# Mutating a minibinder against a YqcI/YcgG family protein

The target is a YqcI/YcgG family protein from Actinomycetes, possibly a single domain of it, and the binder is a 76-residue miniprotein. All structures and binding outcomes here are computed, not measured.

Target sequence: MAENVIGEIPEWGPECIRDLQETLLSSTSPFPCTFAVSGTKRDSLRFGFVESLDDRSTWDALGDTLDAYLSGYKELGRETSLIVFFRPDGRTRTMEEYRAKFWSVLQHLHDTDESPWPAEVPHDTDDPWWEFSYGDTPIFVVCNTPAHVLRRSRHSPVFFITFQPRWVFEELGADTAPGAAARRIIRKRLSRYDAVEASEELGSYGDPDNREWRQYFLADSSDAPEAEAGRCPFRPRDGERVTAGQATGLDSTMRLEPRTVGDV

Starting design: DDEEERRKEAFLERHPDFKRKYDRIIDDGRRTGDTAAAFFAENILQAVVDDDEEDEELYEEAMEALSLYLEYLDRR

The two are predicted to dock like this:
């Protein structure tokens, strides 16, 4: 346990890790995302902790944790991701409150990031190829909350965020016929695990209406209104360079599979 | 762990067509040092073993996935 933690382990931390591992390794309710299951079995997952979801002064620990993770994550294997738990406080917030906290955390990371935005990632959040990035690294992000009930794959008794660097997906055949077959299998497993149908936001690369960031924080069901439906809550820093032309040289070979790897 | 391994081994013994495809992908990965092949095949096996043989369509999709991966390997 301590070997898989970045930073100090708070007294509430071990229970969070054990609860997640029990969910991912359950034989009676098999978790849909086999990447997450494999990462758990191979000890490729890393864990971090933030002492308060409400006290922003504690969020700098997240940047420190992510910096440390990104400095060596490729040595952990392709099944790696970073999971960061926020201290539980006995209070269940509304879905809207958790969504706002999630985006505020990502905004904080961006506002305090000392690295430039990756040259291969567009700055415009309306660009279908936009992806959250930190430390010069494109990252697929997933949030689990206590407010998720029907979408069990996004439920957790503790608010946590999963960070999966784009590199994780590059050699899994994501854009290939076998990759597409694997995704169908995972979506079938997901529809049995959740009490609702798979989100329409789990889109395909190349779809001009696809926005990966809509997958980071899913509504609990398709009937719930999506906050800010036309616009991403994320705001690029003033002075960031924005050029649509710079994406043309890199986009086709750098495509990320947004589907179900983190969606579990 | 040991029980899961036994379940996987039992599944493979009961499904020789699946096992032949699975083993070919695993062997190719060992021969070439390609960890992605093993990772792919192991994830497909996990999915069907988790289903406990209740879904024929899932089994067929898993067989197709392995076949497509073998075609992918033959082309590179």
């Amino acid at each position: 346990m301590a070997e898989n933690v970045i930073g100090e382990i708070p007294e509430w931390g071990p229970e969070c890790i054990r609860d997640l591992q029990e969910t991912l390794l359950s034989s009676t309710s098999p978790f849909p995302c086999t990447f997450a299951v494999s990462g758990t079995k191979r000890d490729s997952l890393r864990f971090g902790f933030v002492e308060s979801l409400d006290d922003r002064s504690t969020w700098d620990a997240l940047g420190d944790t992510l910096d440390a993770y990104l400095s060596g994550y490729k040595e952990l294997g392709r099944e790696t991701s970073l999971i960061v738990f926020f201290r539980p406080d006995g209070r269940t917030r509304t879905m809207e409150e958790y969504r706002a906290k999630f985006w505020s955390v990502l905004q904080h990371l961006h506002d305090t990031d000392e690295s430039p935005w990756p040259a291969e990632v567009p700055h415009d959040t309306d660009d279908p190829w936009w992806e959250f990035s930190y430390g010069d690294t494109p990252i697929f992000v997933v949030c689990n909350t206590p407010a998720h009930v029907l979408r069990r794959s996004r439920h957790s008794p503790v608010f946590f965020i999963t960070f999966q660097p784009r590199w994780v997906f590059e050699e899994l055949g994501a854009d290939t016929a076998p990759g597409a077959a694997a995704r169908r299998i995972i979506r079938k497993r997901l529809s049995r695990y959740d009490a609702v149908e798979a989100s329409e936001e789990l889109g395909s690369y190349g779809d001009p209406d696809n926005r990966e960031w809509r997958q980071y924080f899913l509504a609990d069901s398709s009937d719930a209104p999506e906050a800010e439906a036309g616009r991403c809550p994320f705001r690029p820093r003033d002075g960031e360079r924005v050029t649509a032309g710079q994406a043309t040289g890199l986009d086709s070979t750098m495509r990320l599979e947004p589907r179900t790897v983190g969606d579990v | 762990d040991d029980e899961e391994e036994r379940r996987k081994e039992a599944f493979l013994e009961r499904h020789p067509d699946f096992k032949r495809k699975y083993d070919r992908i695993i062997d190719d990965g060992r021969r070439t040092g390609d960890t992605a092949a093993a990772f792919f095949a192991e994830n497909i096996l996990q999915a069907v073993v988790d289903d406990d043989e209740e879904d024929e369509e899932l089994y067929e999709e898993a067989m197709e996935a392995l076949s497509l991966y073998l075609e992918y390997l033959d082309r590179r």

The binder docks mainly through its third and fourth helices. On helix 3, Phe39 and Asn43 meet the target's Phe35, while Phe40 rests against target Pro178 and Ala182. On helix 4, Leu58 and Glu61 lie along target Ile185. The binder's Asp50, Asp51, Asp55, Glu57 and Glu64 form salt bridges with a basic stretch of the target: Arg184, Lys188, Arg189 and Arg192. Mutations are always in the binder, and each trial is compared with the baseline, the best design so far.

## Trial 1: L58M/E61L

The model suggests that L58M/E61L raises affinity for the target. Met58 keeps leucine's contacts with target Ile185 and Lys188 and also reaches Arg189. Leu61 replaces a carboxylate with hydrocarbon beside target Ile185, plausibly a better match for that nonpolar side chain. The pair becomes the baseline.

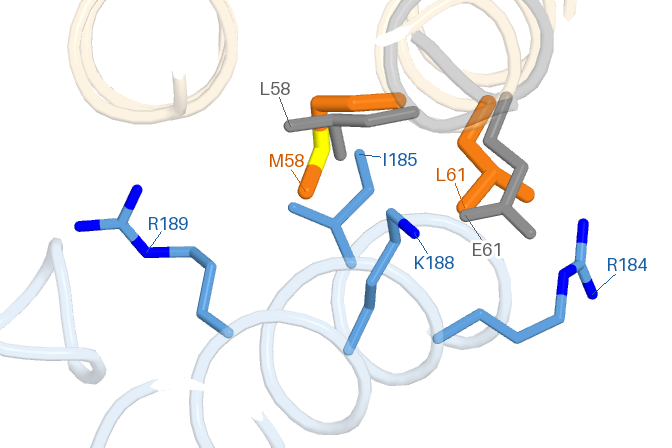
L58M/E61L near target Arg184, Ile185, Lys188 and Arg189, with old side chains gray, new ones orange and target residues blue. The close-ups each come from a single predicted structure, whose polar contacts are dashed; the text counts only contacts that most of the models share.

## Trial 2: N43E/L68E

The binder is changed by N43E/L68E, and predicted binding weakens. Glu43 retains asparagine's contacts with target Thr34 and Phe35 and adds a hydrogen bond to Ser38. On helix 4, Glu68 loses leucine's contact with target Pro178. Desolvating new charges that have no salt-bridge partners may outweigh the extra bond. The baseline stays.

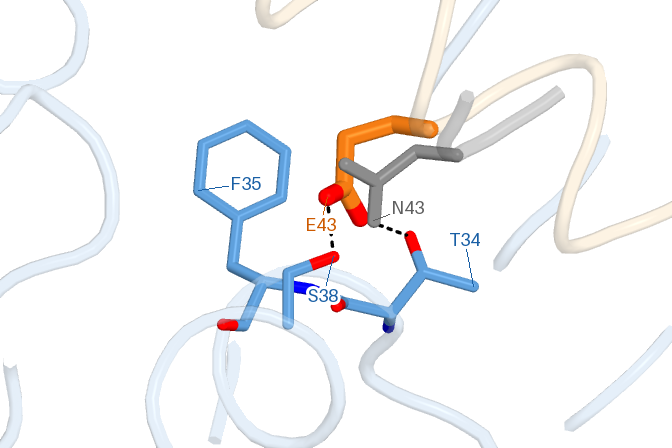
N43E with target Thr34, Phe35 and Ser38.

## Trial 3: D51T/M58L

For D51T/M58L, the computed consequence is a loss in binding. Neutral Thr51, in the loop between helices 3 and 4, still touches target Arg192 but gives up aspartate's salt bridges to Arg189 and Arg192. Restoring Leu58 removes methionine's contact with target Arg189. Either loss could be responsible, and neither mutation is kept.

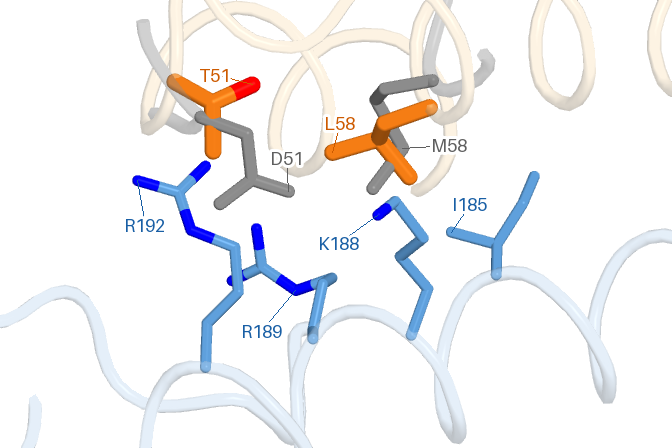
M58L and D51T with target Ile185, Lys188, Arg189 and Arg192.

## Trial 4: F39I

Next comes F39I, which is predicted to help binding. Phenylalanine touches target Phe35, Ser38, Glu79 and Leu172, whereas isoleucine sits against the loop residues Arg78 and Glu79. The smaller branched side chain may fit more comfortably there, though the contacts alone do not explain the gain. Ile39 joins the baseline.

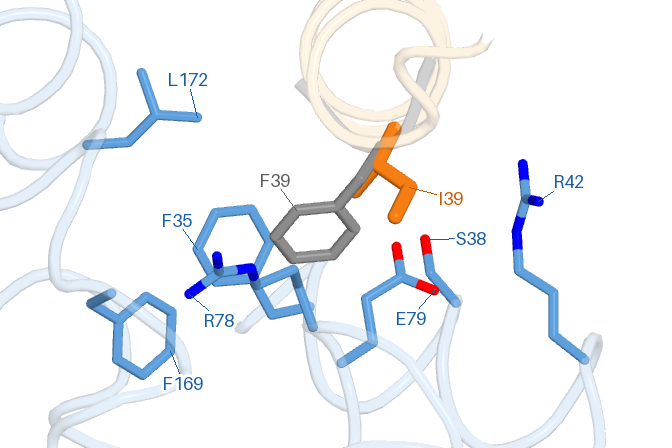
F39I with target Phe35, Ser38, Arg78, Glu79 and Leu172.

## Trial 5: L61M/A65D

The modelled effect of L61M/A65D is strongly detrimental. Met61 spreads from target Ile185 to Arg184 and Lys188, and Asp65 forms a salt bridge to Arg184, but binder Leu68 loses target Ala177 and Pro178. Aspartate may be too large or polar for alanine's place by target Ala181 and Ile185, although Met61 could also contribute. Both are discarded.

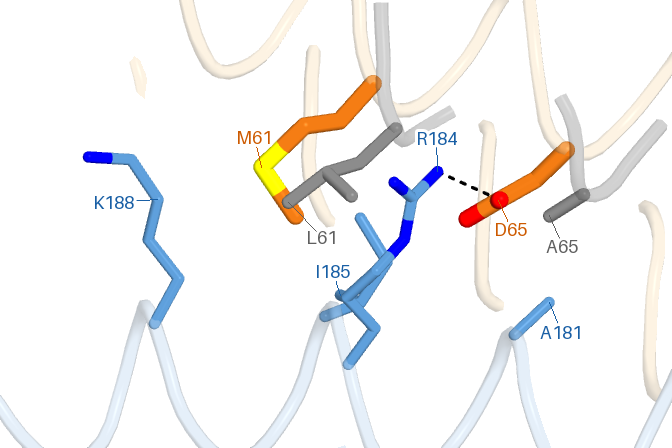
L61M/A65D with target Ala181, Arg184, Ile185 and Lys188.

## Trial 6: N43H/A47G

N43H/A47G is classed as sharply affinity-reducing in the prediction. His43 trades asparagine's hydrogen bond to target Ser38 for bonds to Thr34 and Glu79. Gly47 makes a backbone hydrogen bond to target Arg189 but lacks alanine's packing against it. The bulkier ring may crowd its site, or glycine may destabilize helix 3. The baseline is unchanged.

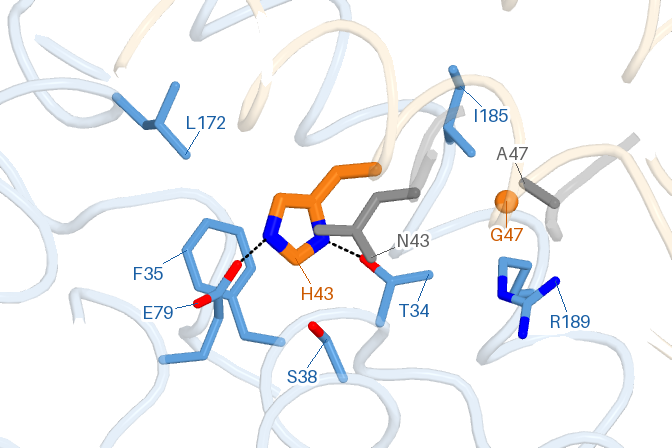
N43H/A47G with target Thr34, Phe35, Ser38, Glu79 and Arg189.

## Trial 7: E57R/E64L

With E57R/E64L, the model gives lower affinity. Both helix 4 salt bridges disappear: Arg57 puts positive charge near target Lys188, and Leu64 only grazes target Arg184. This basic surface seems to prefer acidic partners, and the glutamates stay.

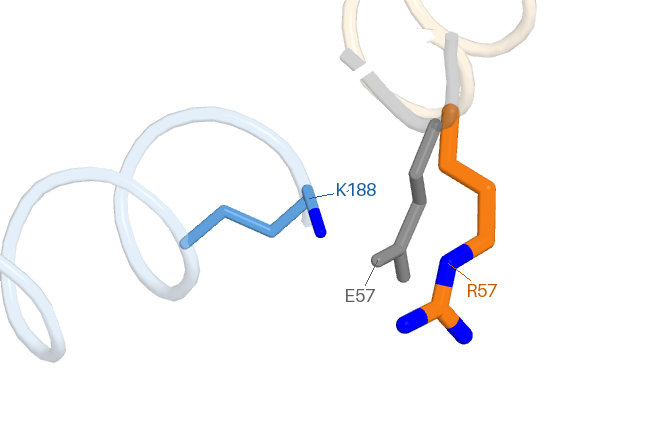
E57R with target Lys188.

## Trial 8: A47G/E57D

Introducing A47G/E57D greatly impairs predicted binding. Gly47 again meets target Arg189 only through its backbone. Asp57 keeps the negative charge but, being shorter, loses glutamate's salt bridge and packing with target Lys188. Gly47 is common to this loss and that of trial 6, which casts suspicion on it without isolating it. Neither mutation is retained.

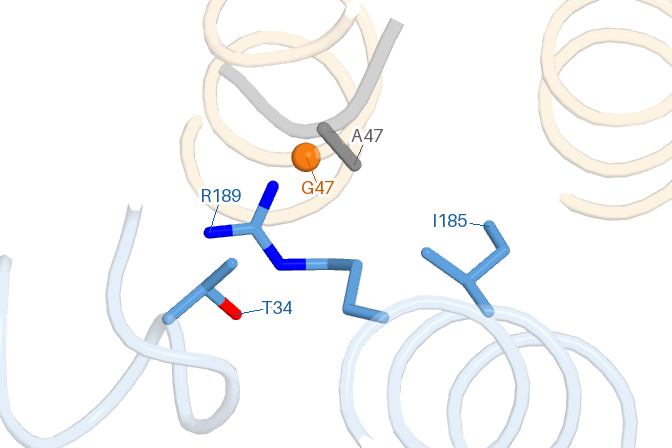
A47G with target Thr34, Ile185 and Arg189.

## Trial 9: A36V/F40Y

A36V/F40Y brings a computed gain in binding. Alanine only skims target Leu172, while Val36 settles against both Glu171 and Leu172. Tyr40 preserves the ring's contacts with target Leu172 and Pro178 and adds a hydrogen bond to the Pro178 backbone. Binder Tyr72 also reaches target Leu172. Fuller packing and a satisfied hydroxyl may both help, and the pair enters the baseline.

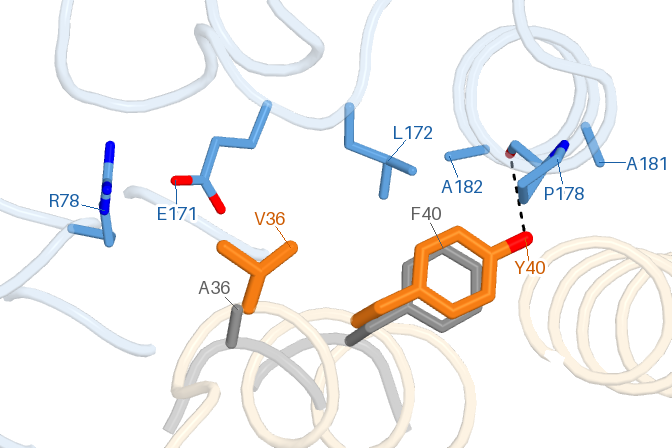
A36V/F40Y with target Glu171, Leu172, Pro178 and Ala182.

## Trial 10: T35E

Now consider T35E, which leaves predicted binding about the same. Threonine scarcely reaches target Arg78, whereas glutamate lies against it and hydrogen-bonds to its backbone. No salt bridge forms, and a polar contact at this edge may merely replace one with water. Thr35 stays.

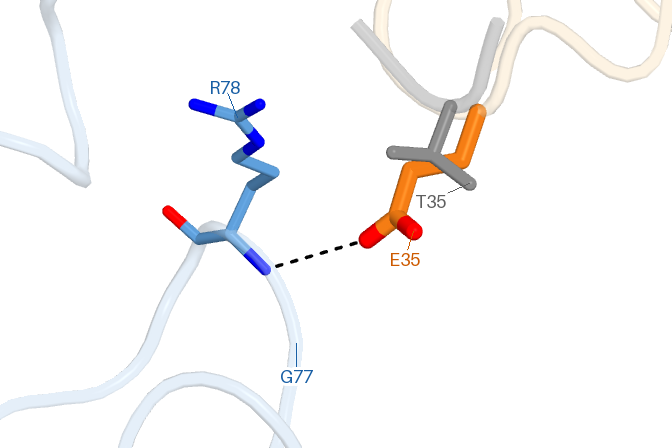
T35E with target Gly77 and Arg78.

## Trial 11: A47V/Y72F

The predicted effect of A47V/Y72F is roughly neutral. Val47 adds contact with target Ile185 but loses the backbone hydrogen bond to Arg189, and binder Met58 loses touch with both residues. Phe72 keeps target Thr176 and Pro178 but not Leu172. Gains and losses may cancel, and the baseline stands.

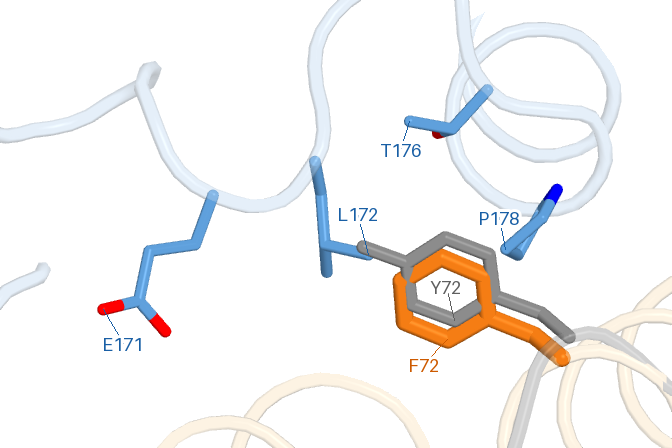
Y72F with target Glu171, Leu172, Thr176 and Pro178.

## Trial 12: L68A

The model classes L68A as essentially affinity-neutral. Alanine touches target Ala177 just as leucine does. Nearby, binder Tyr72 exchanges its contact with target Leu172 for a hydrogen bond to the Glu171 backbone. Leucine's extra bulk appears to add little, but the mutation is not adopted.

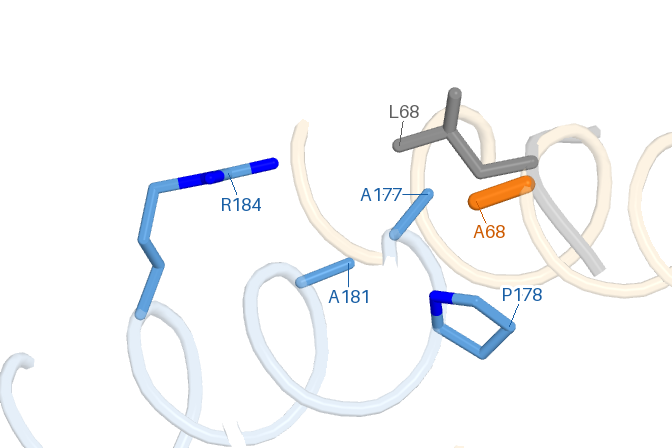
L68A with target Ala177, Pro178, Ala181 and Arg184.

## Trial 13: K8Q/A47E

The model suggests that K8Q/A47E leaves affinity far lower. Gln8 removes a helix 1 positive charge near target Lys41. Glu47 forms a salt bridge to target Arg189 but presses against Thr34 and Ile185, and binder Asn43 loses its hydrogen bond to the target's Phe35 backbone. Crowding by a long, charged side chain at 47 is the likelier cause. Both are dropped.

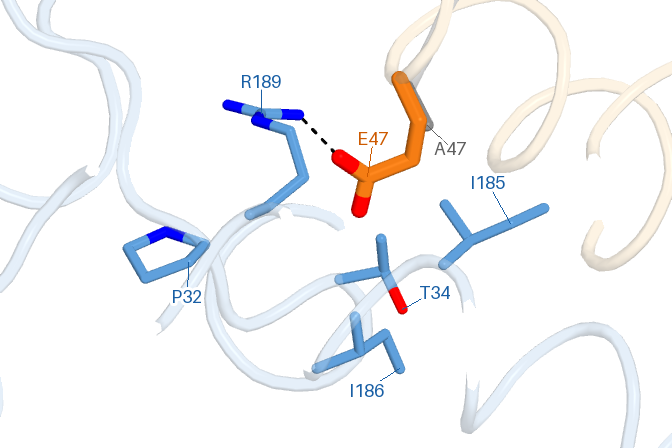
A47E with target Pro32, Thr34, Ile185 and Arg189.

## Trial 14: L61I

The binder is changed by L61I alone, and predicted binding falls steeply. Isoleucine keeps target Ile185 but touches Arg184 instead of Lys188. On binder helix 3, Asn43 loses its hydrogen bonds to target Thr34 and Phe35, and Ala47 its bond to Arg189. The isomers are equal in size, so branching near the backbone probably alters how the binder seats. Leu61 stays.

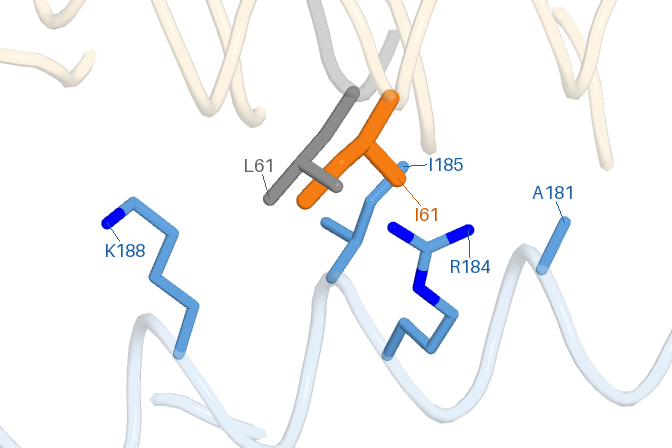
L61I with target Ala181, Arg184, Ile185 and Lys188.

## Trial 15: D55N/Y72F

For D55N/Y72F, the computed consequence is little difference in binding. Neutral Asn55 forfeits the loop aspartate's salt bridges to target Lys188 and Arg192, and Phe72 again loses target Leu172. Those bridges may be worth little, perhaps because other binder acids remain nearby. The baseline is kept.

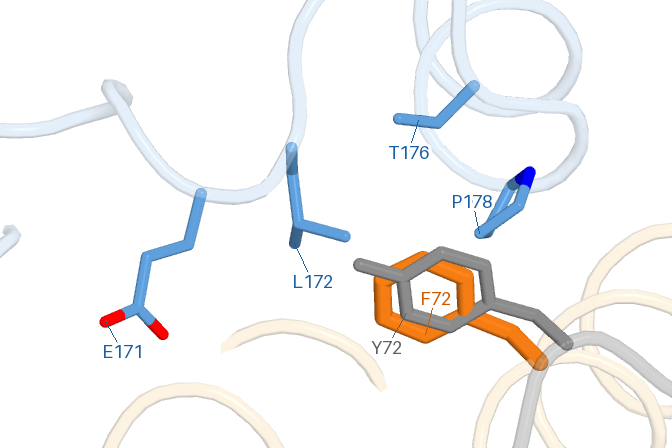
Y72F with target Glu171, Leu172, Thr176 and Pro178.

## Trial 16: I39V/A65L

Next is I39V/A65L, predicted to hurt binding badly. Val39 keeps target Glu79 but loses Phe35 and Arg78, which isoleucine touches in this baseline. Leu65 presses on target Ala181 and Ile185, which alanine only brushes, and binder Tyr40 and Asn43 lose hydrogen bonds to the target. Leucine may wedge the partners apart, valine may underfill its site, or both. Neither is carried forward.

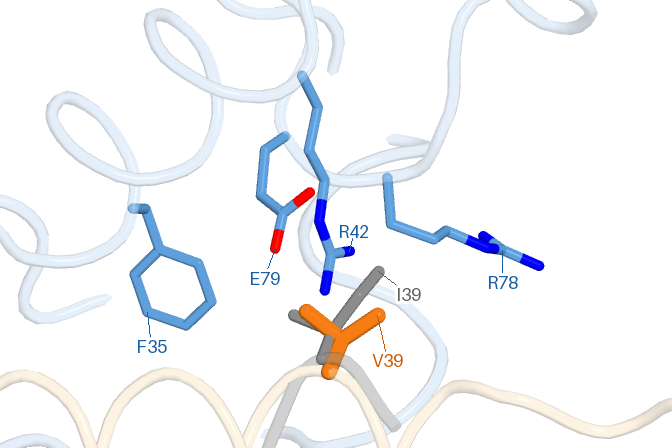
I39V with target Phe35, Arg42, Arg78 and Glu79.

## Trial 17: D50M/A65M

The modelled effect of D50M/A65M is a large loss. Met50 keeps target Pro30 and reaches Ser27 but sacrifices the salt bridge to Arg189. Met65 contacts target Ala181, Ala182 and Ile185, while binder Tyr40, Asn43 and Gln46 lose hydrogen bonds to the target. This again suggests limited room at 65, though that position never changes alone. The baseline holds.

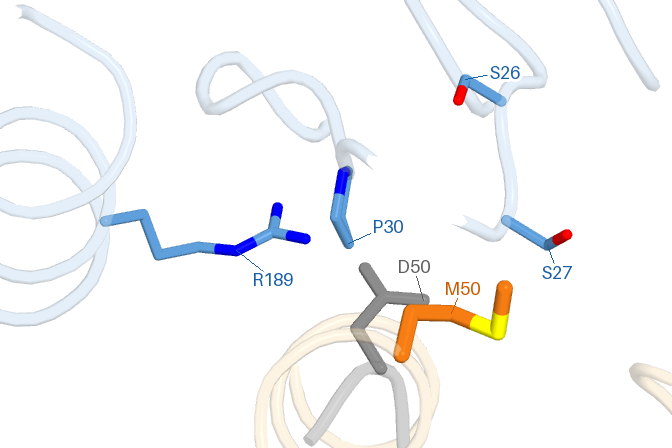
D50M with target Ser26, Ser27, Pro30 and Arg189.

## Trial 18: E42Q/Y69W

E42Q/Y69W is classed as strongly affinity-reducing in the model. Gln42 reduces a salt bridge with target Arg42 to a hydrogen bond. Trp69 keeps target Pro178 but loses Leu172, and binder Tyr40 loses both its packing and its hydrogen bond with target Pro178. The larger ring may displace Tyr40, compounding the lost charge. Both are discarded.

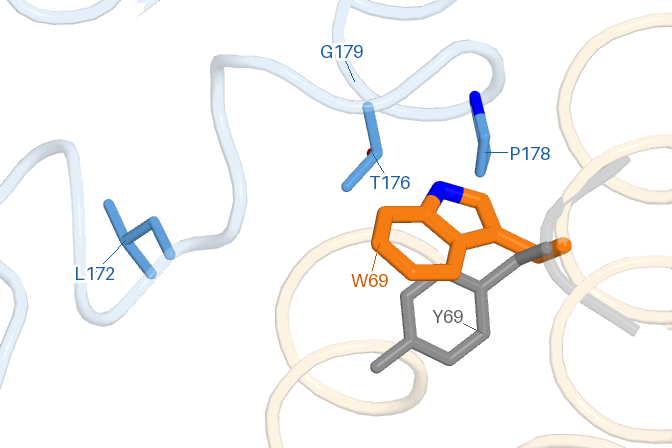
Y69W with target Leu172, Thr176, Pro178 and Gly179.

## The best design

The best design is the baseline from trial 9, carrying A36V/F39I/F40Y/L58M/E61L. Its predicted binding is far better than that of the start, and its interface is modelled with confidence.

Final sequence: DDEEERRKEAFLERHPDFKRKYDRIIDDGRRTGDTVAAIYAENILQAVVDDDEEDEEMYELAMEALSLYLEYLDRR

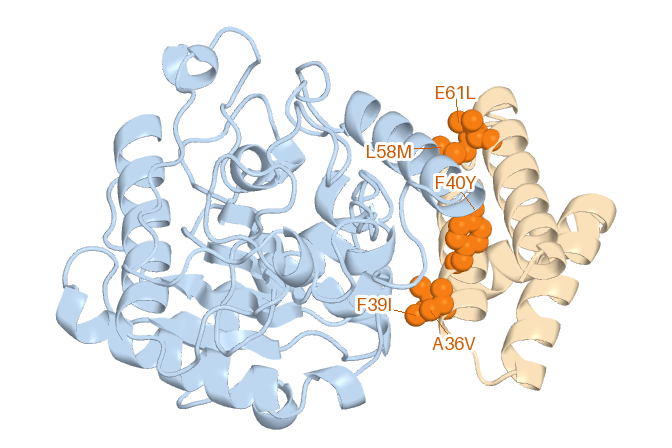
The whole final complex, with the target pale blue, the binder pale orange and side chains that differ from the start as orange spheres.

## What this target wants

The predictions favor closely fitted nonpolar side chains. Along target Ile185 and Lys188, they favor binder Met58 with Leu61, where even isoleucine is costly. By target Arg78 and Glu79, binder position 39 does better with isoleucine than phenylalanine. Around target Leu172 and Pro178, they favor binder Val36 with Tyr40, whose hydroxyl reaches the backbone.

The models also favor keeping the binder's Glu42, Asp50, Asp51, Glu57 and Glu64 opposite the target's arginines and lysines, Asn43 beside target Thr34 and Phe35, and Tyr69 beside target Pro178. That evidence comes from paired mutations, so individual contributions remain uncertain. Binder positions 35, 55, 68 and 72 appear more tolerant of the substitutions tried.

The predictions favor avoiding anything larger than alanine at binder position 65, and glycine or glutamate at 47, where valine seems tolerated; these too were tried only in pairs. A new contact or salt bridge appears to be a poor trade when it disturbs the hydrogen bonds of binder Tyr40 and Asn43.